Mutating a minibinder against a Streptomyces helix-turn-helix regulator

The target is a helix-turn-helix transcriptional regulator from an unclassified Streptomyces.

Target sequence: MPRTFSGPALRTARRSAGLTVPELAAAVGRSQWTIYRTEQGRVPVPVDLADALAEAVNVQLEALLYADPLAVVA

Starting binder: GLSEEEATLLLSSEFDKEAQRIYKRLGLPSKDISKMSEDELKALMKEAKKAFNKLKKKYGNLISDDVFARVYKSIKEAPKYQ

All structures and effects on binding described here are computed, and none has been measured experimentally.

1. The first mutant combines Gln20→Lys, Ile33→Val and Ala78→Met in the binder. Loop residue Ile33 contacts target Gln32 and Tyr36, while the other two only graze the target. The set is predicted to be neutral, so the starting design remains the reference. Lys20 hydrogen-bonds to the target's Gly29 backbone and Met78 meets target Trp33 and Tyr36, but Val33 loses target Gln32 and binder Asp16 loses its salt bridge to target Arg30. Gains and losses may cancel.

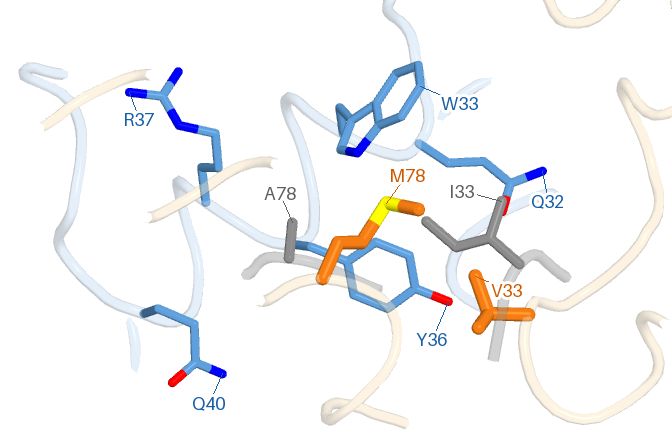
Ile33→Val and Ala78→Met, with old side chains gray, new ones orange, and target residues including Gln32, Trp33 and Tyr36 blue. Dashes in these pictures mark polar contacts in a single prediction; the discussion ignores those that don't recur across predictions.

2. Ser74→Ala changes a helix 3 serine that lies against target Arg37 and Arg42 and hydrogen-bonds to the former. It is predicted to be deleterious. Alanine still touches both arginines but cannot make the hydrogen bond, suggesting that the hydroxyl matters.

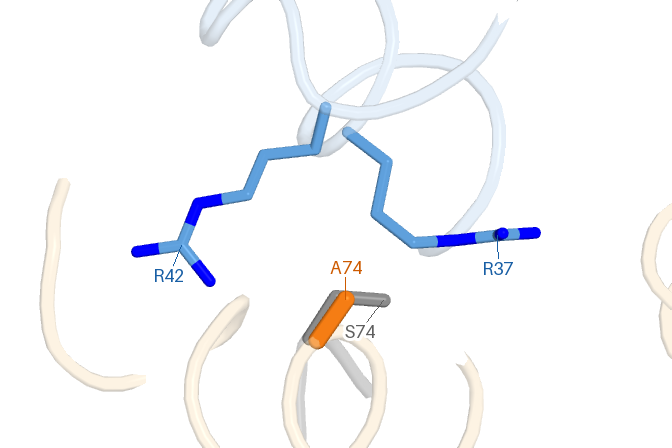
Ser74→Ala beside target Arg37 and Arg42.

3. In helix 1, Leu9→Phe replaces a leucine resting on target Pro44 and Pro46. The predicted effect is deleterious. Phenylalanine keeps only Pro46, perhaps because its rigid ring fits this proline surface less well.

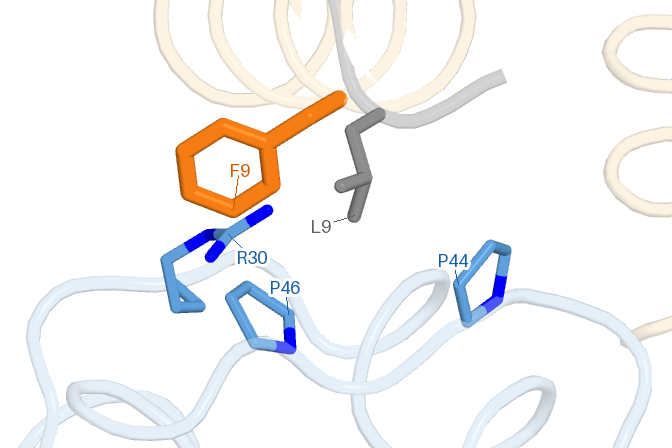
Leu9→Phe near target Arg30, Pro44 and Pro46.

4. Leu9→Phe, Ile33→Val and Ser74→Thr together alter contacts with the target's prolines, its Gln32 and Tyr36, and its Arg37 and Arg42, respectively. This mutant is predicted to be deleterious. The binder shifts: Thr74 now hydrogen-bonds to target Gln40, Phe9 and Val33 have no lasting contacts, and binder Ser12 loses its bond to target Arg37. No single mutation can be blamed for the move.

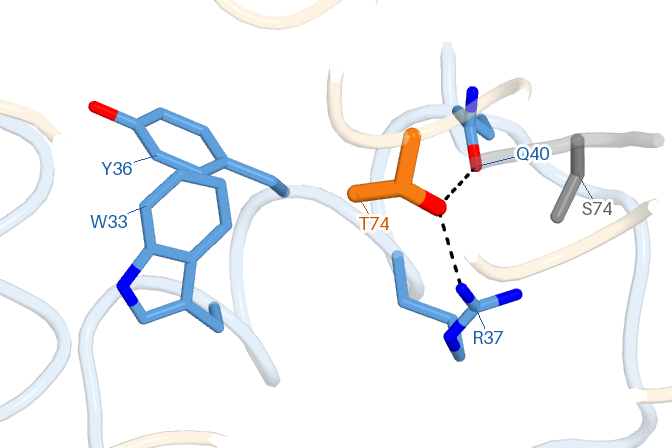
Ser74→Thr near target Trp33, Tyr36, Arg37 and Gln40, with the old binder overlaid on the new pose.

5. Next come Leu9→Ile, Asp16→Asn and Glu77→Tyr. Leu9 covers the target prolines, Asp16 in helix 1 pairs with target Arg30 and hydrogen-bonds to target Ser31 and Thr34, and Glu77 in helix 3 pairs with target Arg42. The combination is predicted to be strongly deleterious. No reliable binding arrangement emerges; removing two negative charges opposite an arginine-rich surface is a plausible cause.

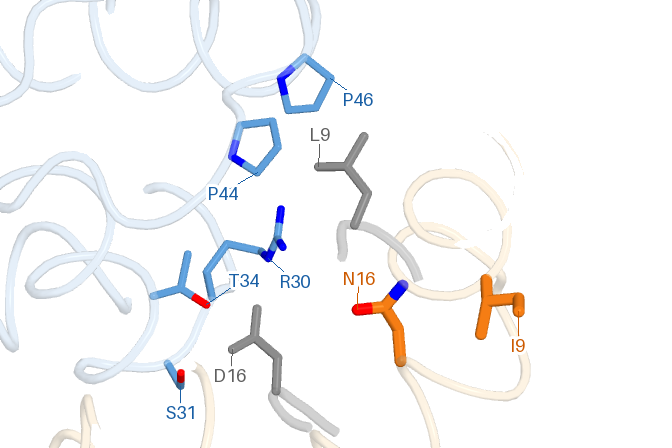
Asp16→Asn and Leu9→Ile, overlaid on the reference pose, near target Arg30, Ser31, Thr34, Pro44 and Pro46.

6. Phe15→Lys, Ser74→Asn and Ile75→Thr replace two hydrophobic neighbors of target Trp33 and the serine bonded to target Arg37. The prediction is strongly deleterious, and the binder cannot be placed with confidence. Polar groups probably make a poor cover for the tryptophan, though the three effects cannot be separated.

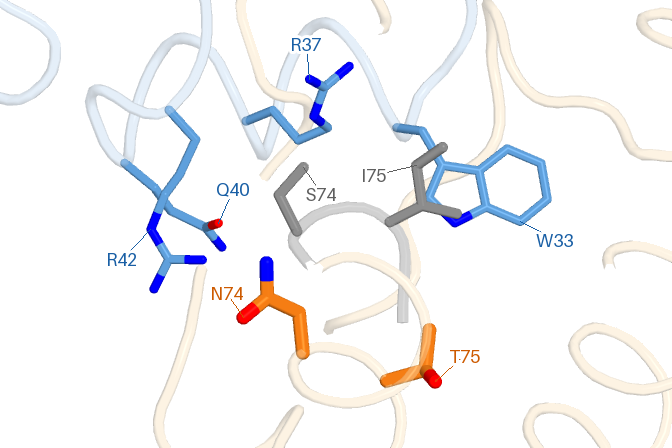
Ser74→Asn and Ile75→Thr, overlaid on the reference pose, near target Trp33, Arg37 and Arg42.

7. Tyr23→Glu exchanges a helix 1 ring that leans on target Trp33 for a carboxylate. It is predicted to be beneficial and becomes the reference. Glu23 lies against target Ser31 and Gln32 and hydrogen-bonds to the backbone of target Gln32 and Trp33. These two begin a helix, where exposed amide groups welcome a negative charge. That capping likely outweighs the loss of the salt bridge from binder Asp16 to target Arg30.

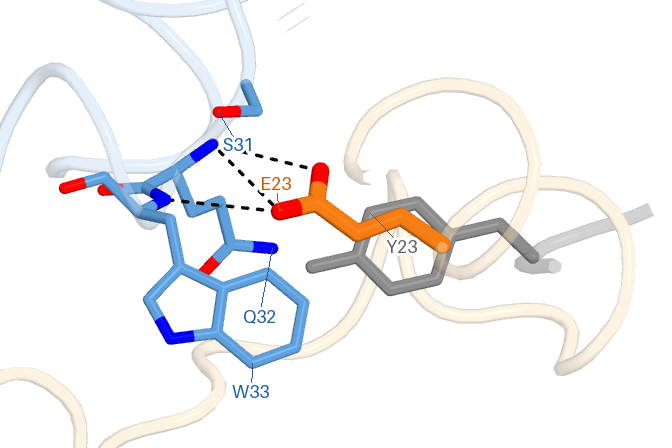
Tyr23→Glu beside target Ser31, Gln32 and Trp33.

8. Gln20→Lys alone changes a helix 1 residue that now hydrogen-bonds to the target's Gly29 backbone and touches its Arg30 and Ser31. The mutation is predicted to be neutral and is not kept. Lysine reproduces these contacts, presumably because either side chain can donate a hydrogen bond to a carbonyl.

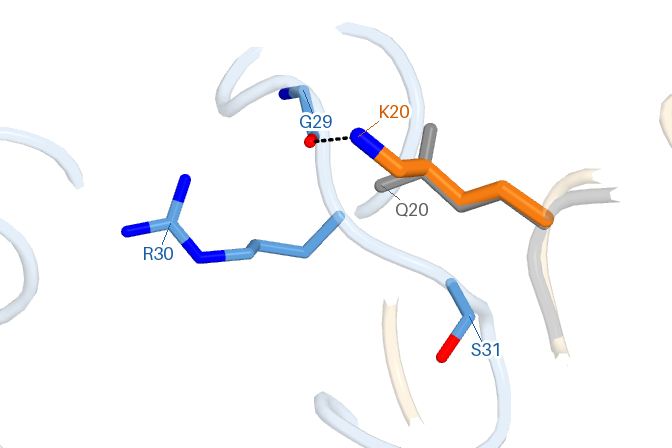
Gln20→Lys beside target Gly29, Arg30 and Ser31.

9. Gln20→Lys, Ile33→Val and Ala78→Met return, now with binder Glu23 present. Gln20 bonds to target Gly29, Ile33 touches target Gln32, Trp33 and Tyr36, and Ala78 makes little contact. Here the trio is predicted to be deleterious. Lys20 keeps its bond and Met78 reaches target Trp33 and Tyr36, but Val33 nearly disengages, and binder Asp32 and Ser34 lose packing against target Tyr36. The looser loop may explain the cost.

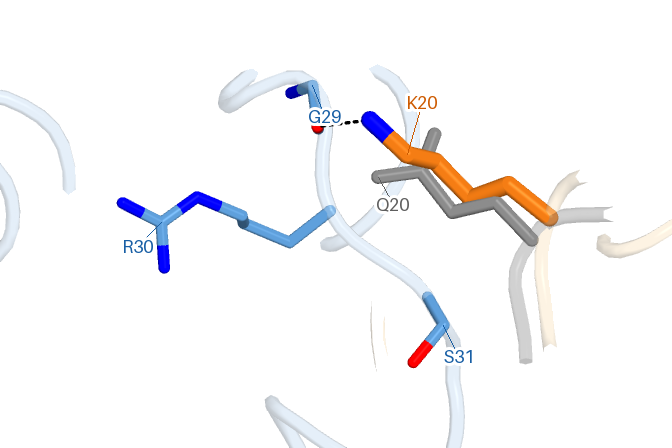
Gln20→Lys with target Gly29, Arg30 and Ser31.

10. Glu23→Arg reverses the charge facing the backbone of target Gln32 and Trp33. This is predicted to be strongly deleterious, with no dependable model of the complex. Arginine's side chain cannot accept the amide hydrogen bonds and is probably repelled by the positive end of the helix, which supports the capping interpretation.

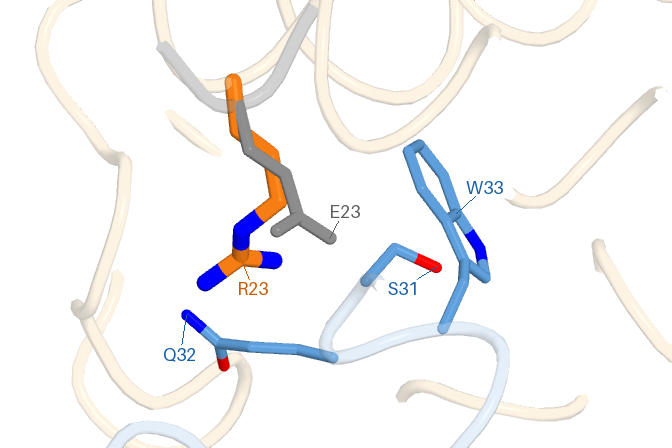
Glu23→Arg, overlaid on the reference pose, near target Ser31, Gln32 and Trp33.

11. Pro29→Ser, Asp32→Ser and Ile33→Val all fall in the loop after helix 1. Pro29 skims target Pro22 and Gln32, Asp32 touches target Pro22 and hydrogen-bonds to target Tyr36, and Ile33 contacts target Gln32, Trp33 and Tyr36. Predicted to be beneficial, this mutant becomes the reference. Ser32 stays on target Pro22, while the backbones of Ser29 and Val33 bond to target Gln32 and Tyr36, respectively. Removing proline may let the loop settle differently, but the credit belongs to the whole set.

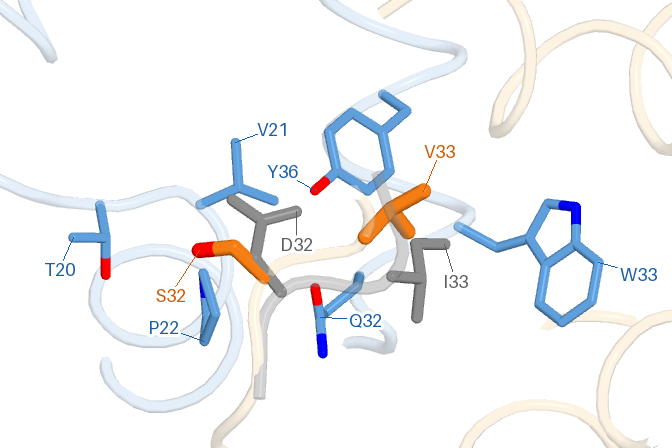
Asp32→Ser and Ile33→Val near target Pro22, Gln32, Trp33 and Tyr36.

12. Leu9→Thr, Ser12→Val and Ile75→Val affect, in turn, packing against target Pro46, a hydrogen bond to target Arg37, and contacts with target Trp33 and Arg37. The result is predicted to be deleterious. Both valines touch Trp33, but the Arg37 bond and residue 75's backbone bond to Trp33 disappear, and Thr9 hardly reaches the target. Any of these losses could contribute.

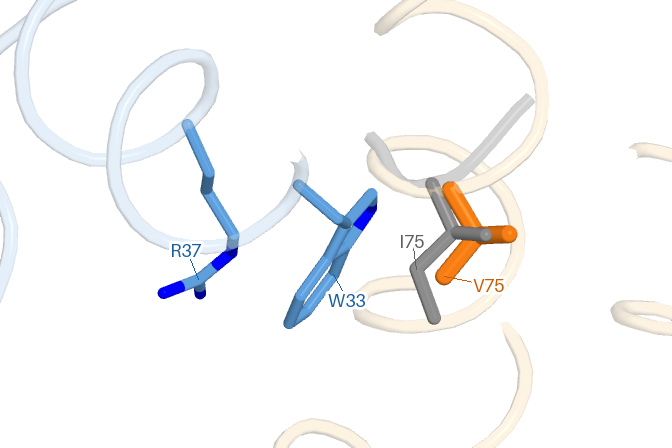
Ile75→Val beside target Trp33 and Arg37.

13. In helix 2, Ala48→Ser adds a hydroxyl to a methyl group touching target Trp33. The change is predicted to be deleterious. Serine only brushes the ring, and binder Ala19 also loses contact with it. A polar group seems ill suited to this pocket.

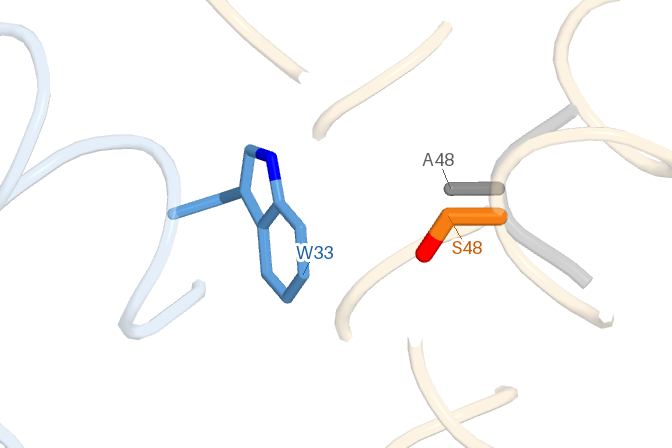
Ala48→Ser beside target Trp33.

14. Ser29→Thr, Ser32→Gln and Leu44→Met change binder residues that contact target Gln32, Pro22 and Trp33, respectively. The predicted effect is neutral, and the reference stands. Thr29 loses the backbone bond, the new glutamine adds a contact with target Thr20, and Met44 still covers the tryptophan, so small effects may balance.

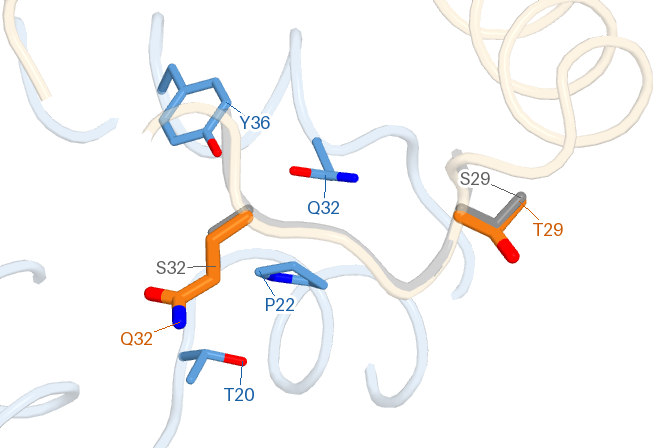
Ser32→Gln and Ser29→Thr near target Thr20, Pro22, Gln32 and Tyr36.

15. Gln20→Trp, Ser32→Tyr and Met36→Ala replace the glutamine bonded to target Gly29, the serine on target Pro22, and a loop methionine that grazes target Gln32. Together they are predicted to be strongly deleterious. The complex is too uncertain to interpret, although two large rings might crowd the interface, or the methionine might be needed to support the loop.

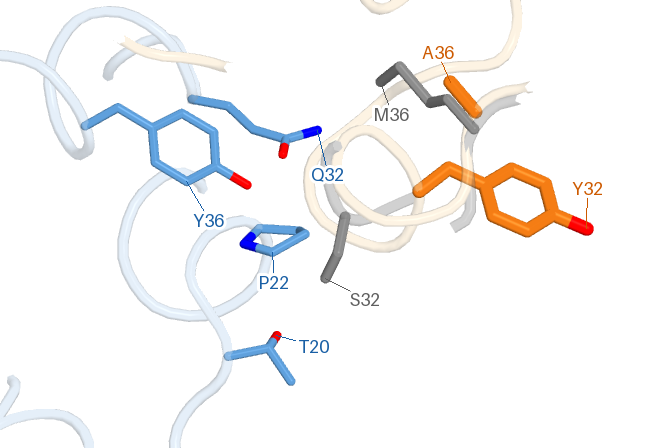
Ser32→Tyr and Met36→Ala, overlaid on the reference pose, near target Pro22, Gln32 and Tyr36.

16. Ala48→Leu enlarges the alanine beside target Trp33. It is predicted to be neutral and is not carried forward. Leucine keeps the contact, and binder Val33 and Ala78 join the ring as binder Ala19 leaves it. The pocket apparently can rearrange around a larger hydrophobic group.

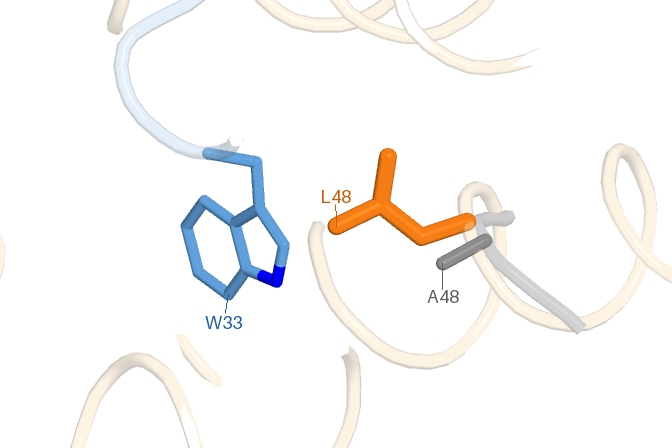
Ala48→Leu beside target Trp33.

17. Glu77→Asp shortens the side chain that forms a salt bridge with target Arg42. The prediction is neutral, leaving the reference unchanged. Aspartate makes no persistent contact, so the bridge itself seems dispensable, at least while the negative charge remains.

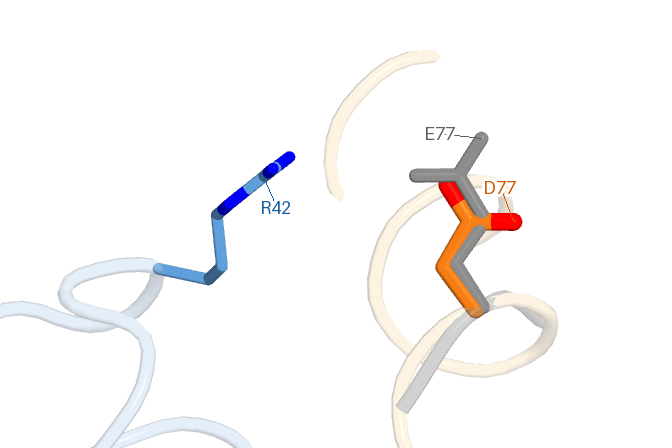
Glu77→Asp near target Arg42.

18. Ala48→Val puts a β-branched residue in place of the alanine against target Trp33. This is predicted to be deleterious. Valine touches the ring and binder Ala19 loses it, as happens with leucine, so those contacts do not explain the difference. Branching next to the backbone may suit helix 2 poorly.

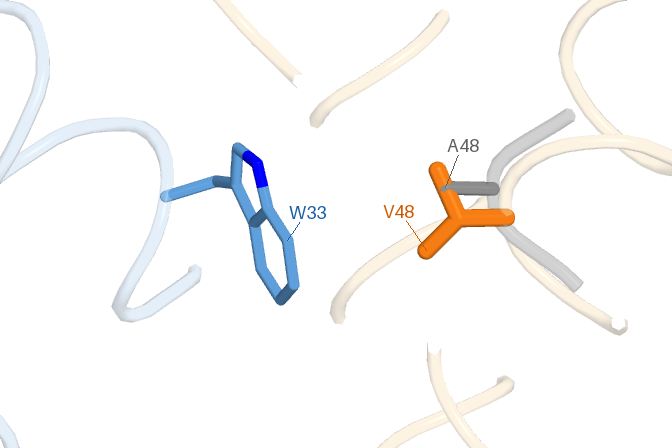
Ala48→Val beside target Trp33.

The best design overall is mutant 11, carrying Tyr23→Glu, Pro29→Ser, Asp32→Ser and Ile33→Val. It is predicted to bind far better than the starting design, through a confidently modelled interface.

Final binder: GLSEEEATLLLSSEFDKEAQRIEKRLGLSSKSVSKMSEDELKALMKEAKKAFNKLKKKYGNLISDDVFARVYKSIKEAPKYQ

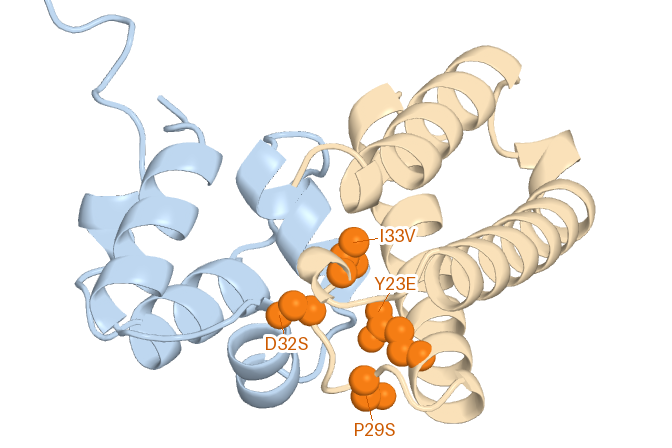
The final complex, with the target pale blue, the binder pale orange, and side chains that differ from the start as orange spheres.

The predictions favor a binder that surrounds target Trp33 with nonpolar side chains, here Phe15, Ala19, Leu44, Met45, Ala48, Ile75 and Pro79. Position 48 accepts alanine or leucine, but does worse with serine or valine. The clearest single gain comes from binder Glu23, which appears to cap the target helix starting at Gln32. The neighboring binder loop does well with Ser29, Ser32 and Val33 together, offering backbone hydrogen bonds to target Gln32 and Tyr36.

Around this core, the favored design keeps Ser12 and Ser74 bonded to target Arg37, Asp16 bonded to target Ser31 and Thr34, and Leu9 against target Pro46. Binder position 20 tolerates lysine, and position 77 tolerates aspartate. The predictions argue against arginine at binder position 23, phenylalanine at 9 and alanine at 74. On the weaker evidence of combined mutations, they also discourage removing both acids at 16 and 77, making 15 and 75 polar, or placing large rings at 20 and 32.